The target is the flagellar export chaperone FlgN from Eubacteriales, and the binder is a minibinder of 64 residues.

Target sequence: MGREELIEYLLKLSEGKLFLINQLLTLTQQQSEGLESEESHILNEIIEQKQNIMGRIDVLDKEFVSKHDLLKGEFLIDNVETMQADDKNNMRLLQDKIREIQMLTEKIQQIDNANIERLKKNMELVKNELKKVKFGKKIAQGYGNNKVTDGISIFVDKKQ
Starting binder sequence: MSVLDEIYYFFVGVTQRYIQSRRRTVKRADDADVDDLDDDEVIDLLAFAYLFGARRFLRRRLAR

Modelled complex:
Amino acid sequence: MGREELIEYLLKLSEGKLFLINQLLTLTQQQSEGLESEESHILNEIIEQKQNIMGRIDVLDKEFVSKHDLLKGEFLIDNVETMQADDKNNMRLLQDKIREIQMLTEKIQQIDNANIERLKKNMELVKNELKKVKFGKKIAQGYGNNKVTDGISIFVDKKQ
Amino acid sequence: MSVLDEIYYFFVGVTQRYIQSRRRTVKRADDADVDDLDDDEVIDLLAFAYLFGARRFLRRRLAR
């Protein structure tokens, strides 16, 4: 496979990866919407789809590494500055696709981080409500009335 | 940095760093000894597990 064919192949891989990254973004945005819903089975399905897409990206990235290594060998023989005009244009297009992939990946990471923080807040609220329930059970059993946040440590069970 | 190195770094490196970071956190959560973690660490790993499937095999068994 010659230099021109390698560059065109890498560009095709970048188009396929951009498609997969956009699907990953859509699923990540759906996770945000699903966190406001009480349907946990929808979230499990989204997780499986995201894992599948990440696996497909792995396949594209392995193929990209293989062809990039071959292209790097071609440029070691030929100086980059002797590159033909058509090859320079295709390299520029490839760089544009890569920048877009980077931007979308960063956006996905930002949304993931926001979803994590929302879940942490919700889990703190549930933890505090569980403390109140456990305290109420101890009152019914004839134990003294202690503050819900006192060291009555059924909460240690979360560490398991 | 050469053009080829930039192409590799931004195409493979950025995306794989994201994907592998999520997989490492999921594996850490799945392998964690909960007794070694404080409450904040447990909440942190549970949030990851809920979003990224760190307890995938346990959830399948518990759900069925």

Every structure and every binding outcome described here is a computed estimate, and only experiments could confirm any of them.

The first candidate carries three substitutions, Y18N in the binder's first helix and A47Y and F52L in its second, and it is a far poorer predicted binder than the starting design. Before the change, Y18 lies against the target's M54, T105, I108 and Q109 and hydrogen-bonds to D112, A47 nestles by L119, K120 and M123, and F52 covers D112 and I116. The model finds no dependable placement for the new version, so its contacts can't be read. One plausible factor is that asparagine lacks the aromatic surface Y18 offers, though the three changes aren't separated. The starting design remains the working design.

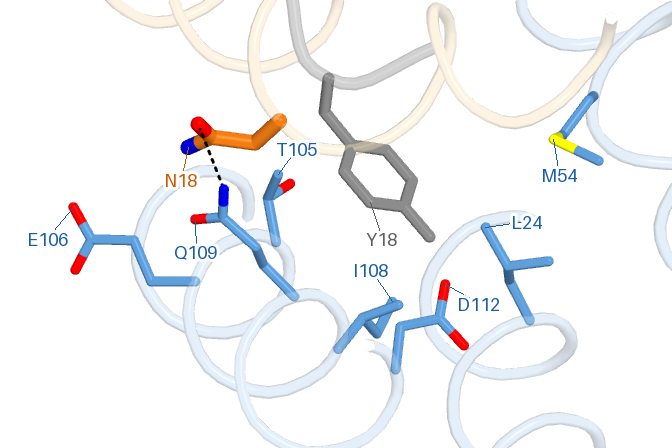
Close-up of Y18N, with the old side chain gray, the new one orange, and target residues including M54, T105, I108 and D112 blue. Only one of the repeated predictions is pictured each time, with dashes for its possible hydrogen bonds; only those that persist from model to model count as bonds in the text.

Next come D5L in helix 1, F48Y in helix 2 and R56E in helix 3. This candidate scores below the working design, which stays as it was. D5 forms a salt bridge with the target's K72; leucine can't, and only grazes H68. Y48 still rests on I116 as F48 did, and position 56 has no steady contact either way. The lost charge pairing at position 5 is a reasonable suspect, but not a proven one.

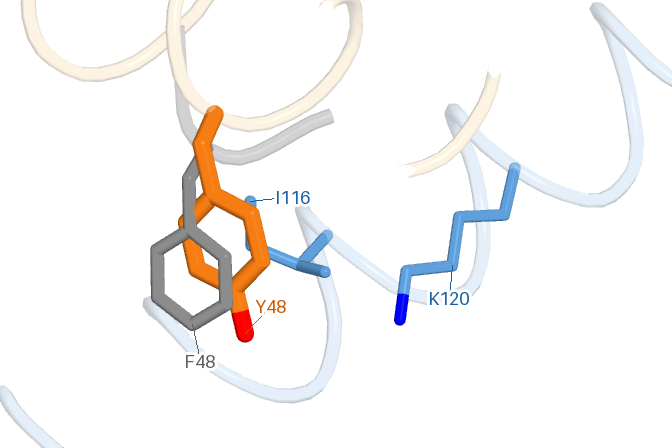
Close-up of F48Y beside the target's I116 and K120.

The next candidate combines V3I and F11A in helix 1 with Y50I in helix 2. The modelled interaction gets stronger, and all three substitutions are carried forward. I3 now settles against the target's M91 and Q95, where V3 made only slight contact. At position 11 the side chain shrinks, giving up S14, K17 and I101 but keeping F64 and I98, while the backbone hydrogen bond to K17 survives. I50 touches L119 alone, where Y50 also reached L35 and L43. The larger hydrophobic side chain at position 3 may help, but the gain belongs to the trio.

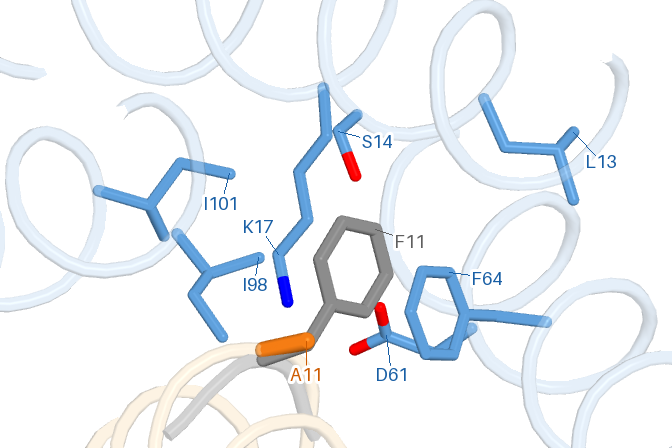
Close-up of F11A, with the target's S14, K17, F64, I98 and I101 among the residues drawn.

I7A in helix 1 is then tried with I43Y and L51N in helix 2, and the result is a poorer predicted binder; the working design is unchanged. I7 fills a greasy patch made by the target's F64, M91, L94 and I98, and alanine reaches only L94. Y43 swaps K120 and E124 for K127 while holding on to M123. N51 keeps its backbone hydrogen bond to Q31 but, of the side-chain contacts, only the one with I116. Less hydrophobic cover at 7 and 51 probably contributes.

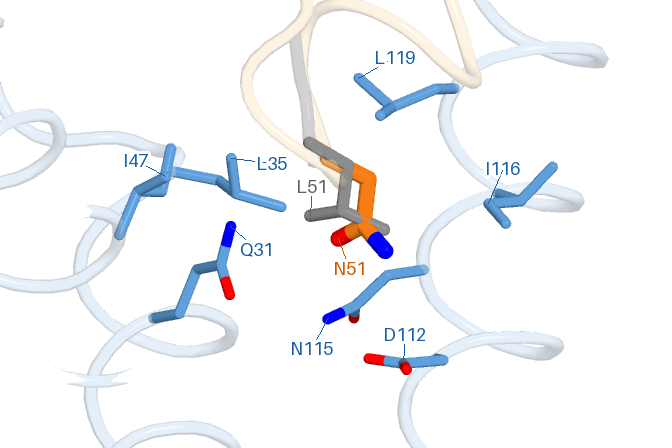
Close-up of L51N, with the target's Q31, N115, I116 and L119 among the residues drawn.

With F10L in helix 1 and L62V in helix 3, the candidate comes out level with the working design, so neither substitution is kept. L10 rests on the target's I98 and Q102 just as F10 did, and position 62 has no steady contact before or after. Leucine and phenylalanine are both hydrophobic, which may be why the swap costs little here.

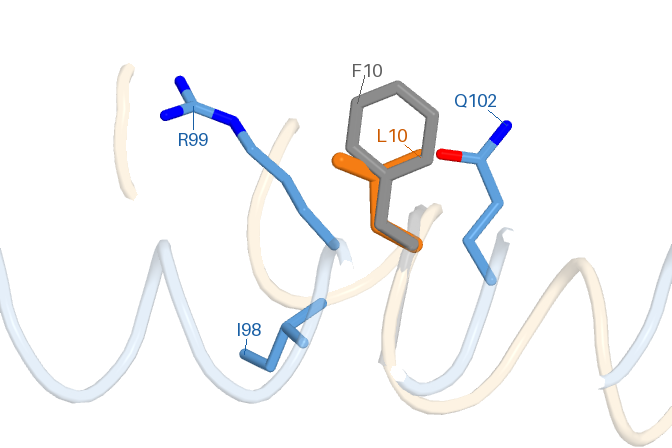
Close-up of F10L beside the target's I98, R99 and Q102.

A11F returns the original phenylalanine to helix 1, alongside I50L and F52Y in helix 2. Again the prediction barely moves, and the working design stands. F11 regains S14, K17 and I101, yet L50 loses its hold on L119 and merely brushes I47 and M123. Y52 keeps the backbone hydrogen bond to Q51 and its contact with D112 but leaves I116. Gains and losses may be offsetting one another; a level result for three changes doesn't show that each one is neutral.

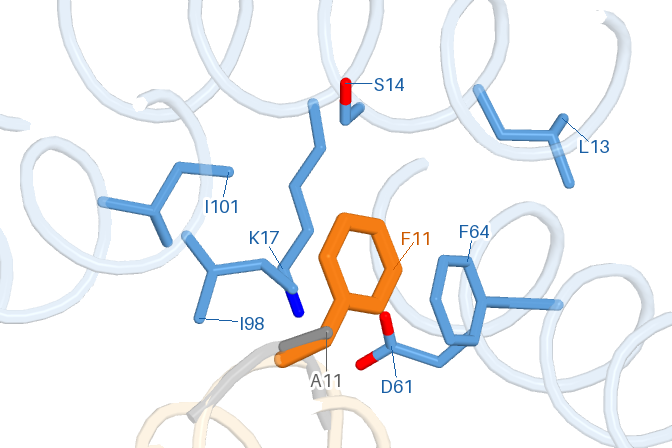
Close-up of A11F, with the target's S14, K17, F64, I98 and I101 among the residues drawn.

I7K and A11V in helix 1 join L51M in helix 2, and the modelled interaction gets weaker, so nothing is adopted. K7 has no steady contact at all, and V11 scarcely meets F64 and loses the backbone hydrogen bond to K17. M51, by contrast, keeps every contact of L51 and adds L119. The likeliest problem is a charged lysine facing the hydrophobic patch of F64, M91, L94 and I98, although V11 may share the blame.

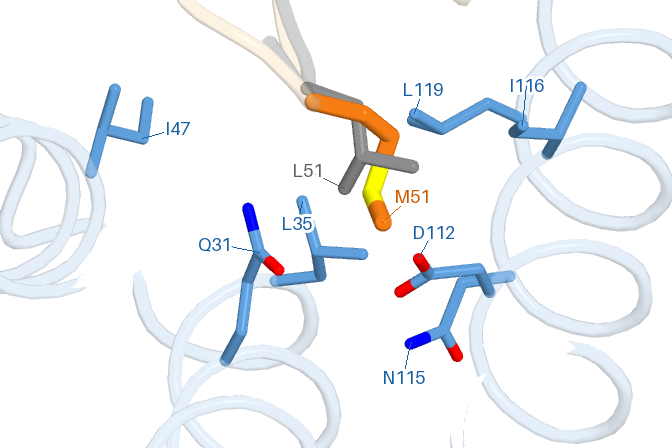
Close-up of L51M, with the target's Q31, N115, I116 and L119 among the residues drawn.

Y18V in helix 1, with L51T and F52I in helix 2, gives a candidate that falls far below the working design, which is retained. The side chains being replaced touch a continuous stretch of target: Y18 reaches D112 and its neighbors, L51 meets Q31, N115 and I116, and F52 covers D112 and I116. No reliable pose emerges for the replacements. Valine and isoleucine are hydrophobic but not aromatic, so losing two rings near D112 may matter; the first candidate also lost both.

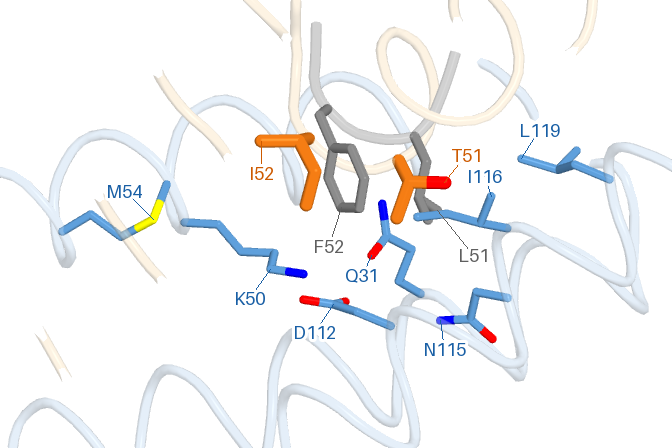
Close-up of L51T and F52I, with the target's Q31, M54, D112, N115 and I116 among the residues drawn.

L4A in helix 1 is combined with I50M and L51A in helix 2. This is a poorer predicted binder, and the working design doesn't change. A4 keeps its backbone hydrogen bond to the target's H68 and its contact with K72 but loses L71. A51 retains only the backbone hydrogen bond to Q31, with its side-chain contacts to Q31, N115 and I116 gone. M50 actually gains M123. Trimming two leucines to alanine removes hydrophobic surface, the probable cost here.

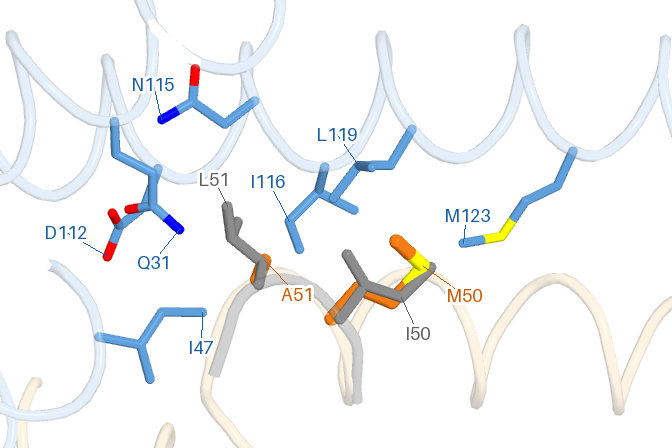
Close-up of L51A and I50M, with the target's Q31, N115, I116, L119 and M123 among the residues drawn.

Two aromatic swaps follow, F10Y in helix 1 and F52Y in helix 2. The candidate scores above the working design and replaces it. Y10 keeps I98 and Q102 and adds the target's R99. Y52 holds its backbone hydrogen bond to Q51 and its contact with D112 while giving up I116. Tyrosine keeps the ring and adds a polar hydroxyl, which may suit the mixed surroundings at both sites. F52Y appeared earlier in a candidate that came out level, so it doesn't guarantee a gain, but the two swaps are never tested apart.

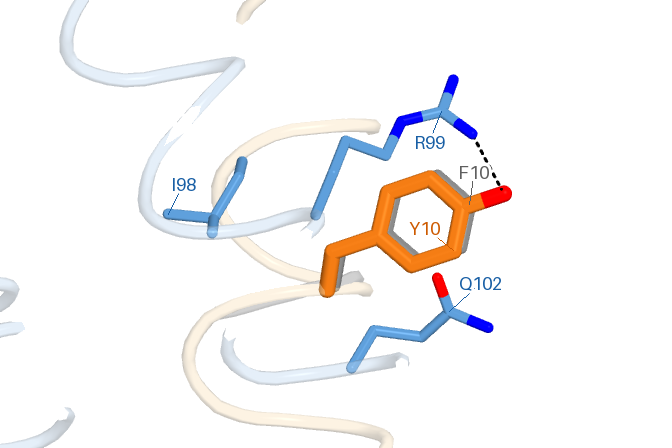
Close-up of F10Y beside the target's I98, R99 and Q102.

Helix 1 then takes Y10W, I19L and R22F together, and the prediction drops far below the working design, which is kept. W10 holds I98 but loses R99 and Q102. L19 matches I19, touching M54 and I57. R22 sits near the like-charged K50 and against M54; F22 moves to D112 instead. The salt bridge between the binder's E6 and the target's R99 also disappears. Placing a hydrophobic ring by an acidic residue is unlikely to help, but the contacts alone don't account for so large a fall.

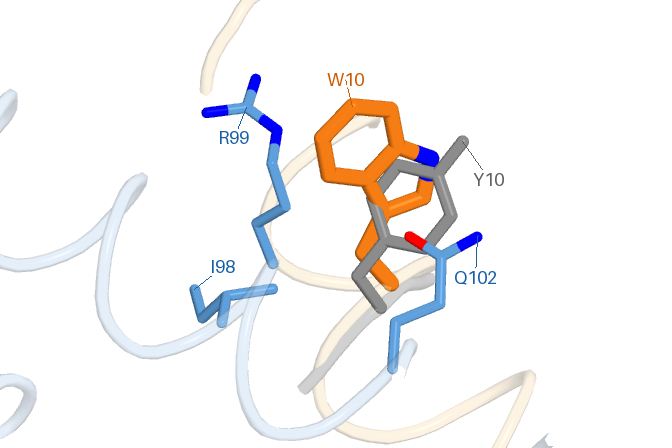
Close-up of Y10W beside the target's I98, R99 and Q102.

Q16R and R23D in helix 1 and Y52R in helix 2 are all changes of charge. The outcome is a far poorer predicted binder, and the working design holds. Q16 hydrogen-bonds to the target's D58 and D61, R23 forms a salt bridge with D58, and Y52 lies against D112. The model can't place the altered binder with any assurance. R23D sets an acid where the target already has one, so repulsion is a fair guess, without clearing the other two.

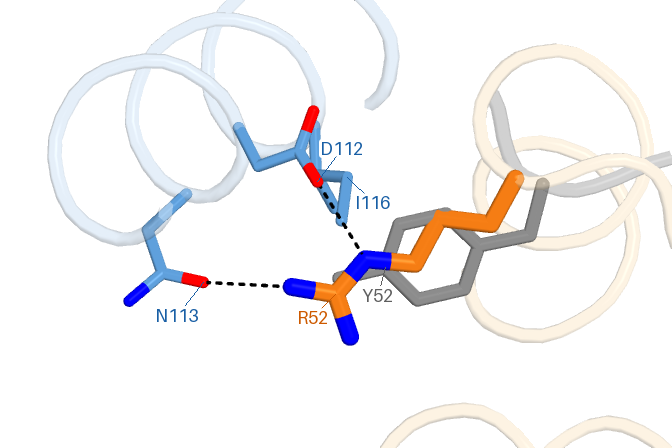
Close-up of Y52R beside the target's D112, N113 and I116.

I7Y in helix 1 is paired with I43V and F48L in helix 2, and the candidate scores below the working design, which carries on unchanged. Y7 gains a side-chain hydrogen bond to the backbone of M91 and touches Q95, but loses F64. V43 keeps K120 and M123 while dropping E124 and K127, and L48 stays on I116. Nearby, E6 loses its salt bridge with R99, and Y10 its contacts with I98 and R99. The larger, more polar side chain at position 7 may disturb these neighbors.

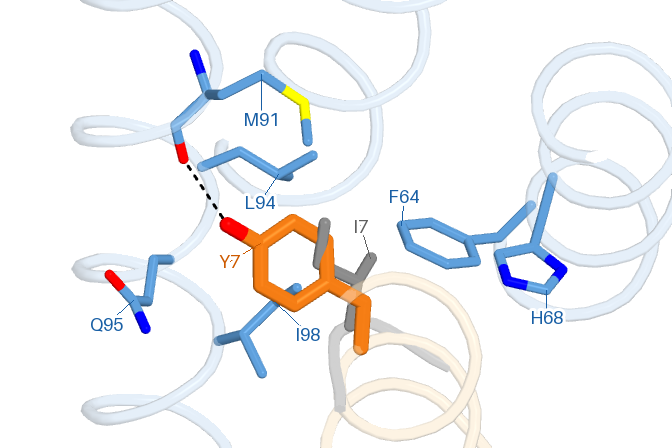
Close-up of I7Y, with the target's F64, M91, L94, Q95 and I98 among the residues drawn.

Y10W comes back in another helix 1 trio, with I19F and R22N. The modelled interaction gets much weaker, and none of the three is retained. W10 keeps I98 and Q102 this time but not R99. F19 adds L24 to M54 and I57, while N22 gives up M54 and makes only glancing contact with D112. Tryptophan's extra bulk may sit poorly at position 10, though position 22 changed in both of its appearances, and so did position 19.

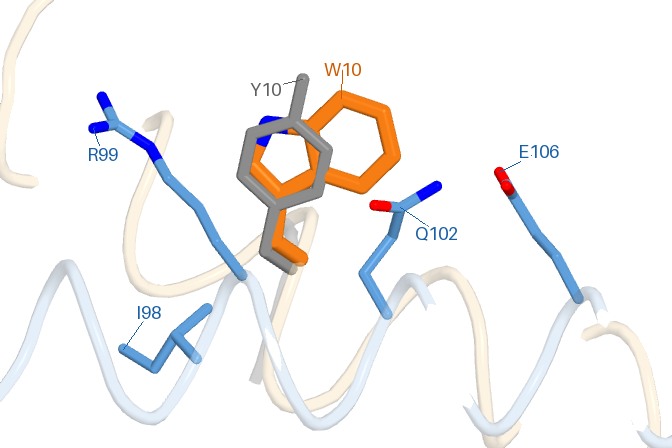
Close-up of Y10W beside the target's I98, R99, Q102 and E106.

E6R, I7M and I19V, all in helix 1, make a poorer predicted binder, and the working design is left alone. E6 pairs with the target's R99; R6 has no steady contact. M7 trades F64 for Q95, and V19 keeps M54 but loses I57. Y10 also drops I98 and R99. Two like charges at R6 and R99 would be expected to repel, which probably plays a part.

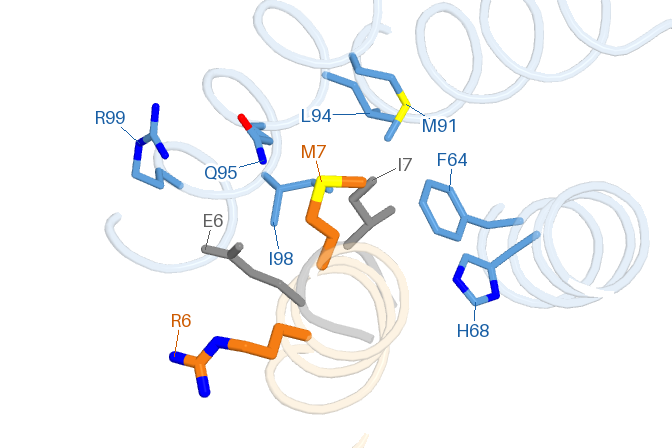
Close-up of I7M and E6R, with the target's F64, M91, L94, I98 and R99 among the residues drawn.

D5E and R17N, both in helix 1, leave the prediction about where it was, and neither is taken up. In the current working design neither position has a steady target contact, and the new side chains find none. The only recorded shift is that Y8 lets go of V65. With so little touching the target, a flat result is unsurprising.

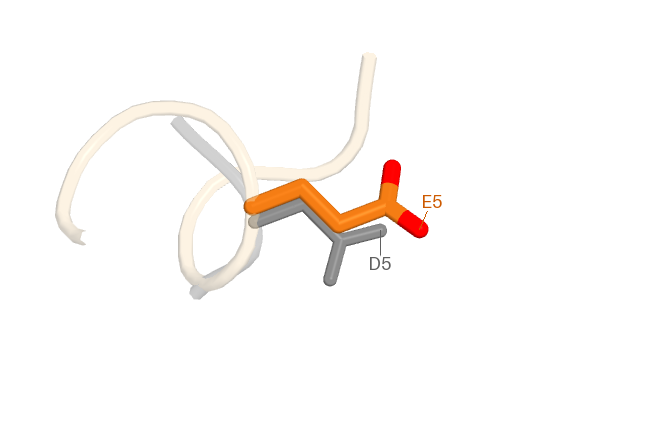
Close-up of D5E, where no target residue is near enough to be drawn.

Y9R and R17N in helix 1 are joined by R61V in helix 3. This is a better predicted binder, and all three substitutions enter the working design. None of the positions has a steady contact with the target before or after, and Y10 even loses R99. The contacts therefore don't explain the gain. R17N was in the level candidate just before, so it may not be enough alone, but nothing here isolates Y9R or R61V.

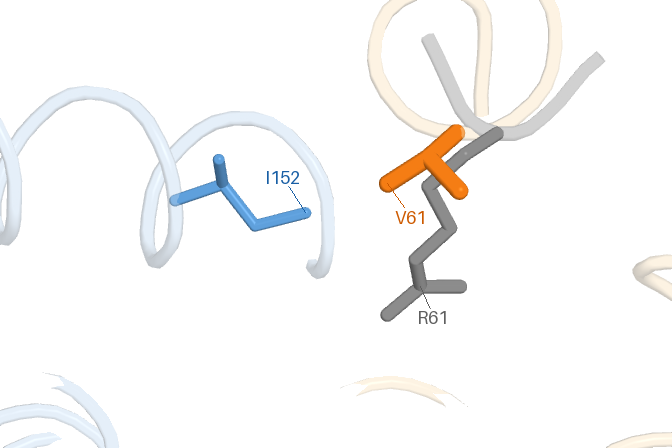
Close-up of R61V beside the target's I152.

That candidate is the best of the series, and its predicted binding ranks far above that of the starting design.

Final binder sequence: MSILDEIYRYAVGVTQNYIQSRRRTVKRADDADVDDLDDDEVIDLLAFAILYGARRFLRRVLAR

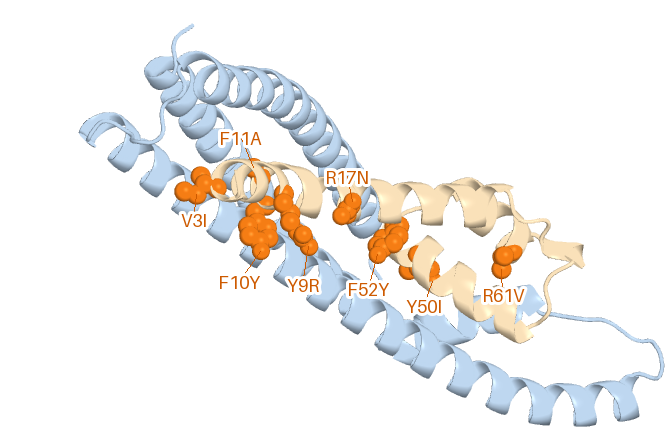
The whole final complex, with the target pale blue, the binder pale orange, and the side chains that differ from the start shown as orange spheres.

For this target, the predictions favor a first helix with a firm hydrophobic face. Position 7 wants isoleucine against F64, M91, L94 and I98: alanine, lysine, tyrosine and methionine all appear in weaker candidates, always with other changes. Leucine at 4 and isoleucine at 19 look worth keeping on similar, equally shared evidence. Position 11 accepts alanine or phenylalanine, while valine appears only in a weaker candidate. Tyrosine suits position 10, and tryptophan there is best avoided. At 18, tyrosine serves both M54's neighborhood and D112.

On the second helix, leucine at 51 is the safest choice, since asparagine, methionine, threonine and alanine all come with losses. Position 52 favors an aromatic residue, phenylalanine or tyrosine, over leucine, isoleucine or arginine. Isoleucine serves well at 50.

Charges should complement the target: an acid at 6 for R99, a base at 23 for D58, and an acid at 44 for K120. Avoid like charges at those sites, and avoid charge in the greasy patch around position 7. Finally, positions away from the interface can still shift the prediction, for reasons the contacts don't reveal.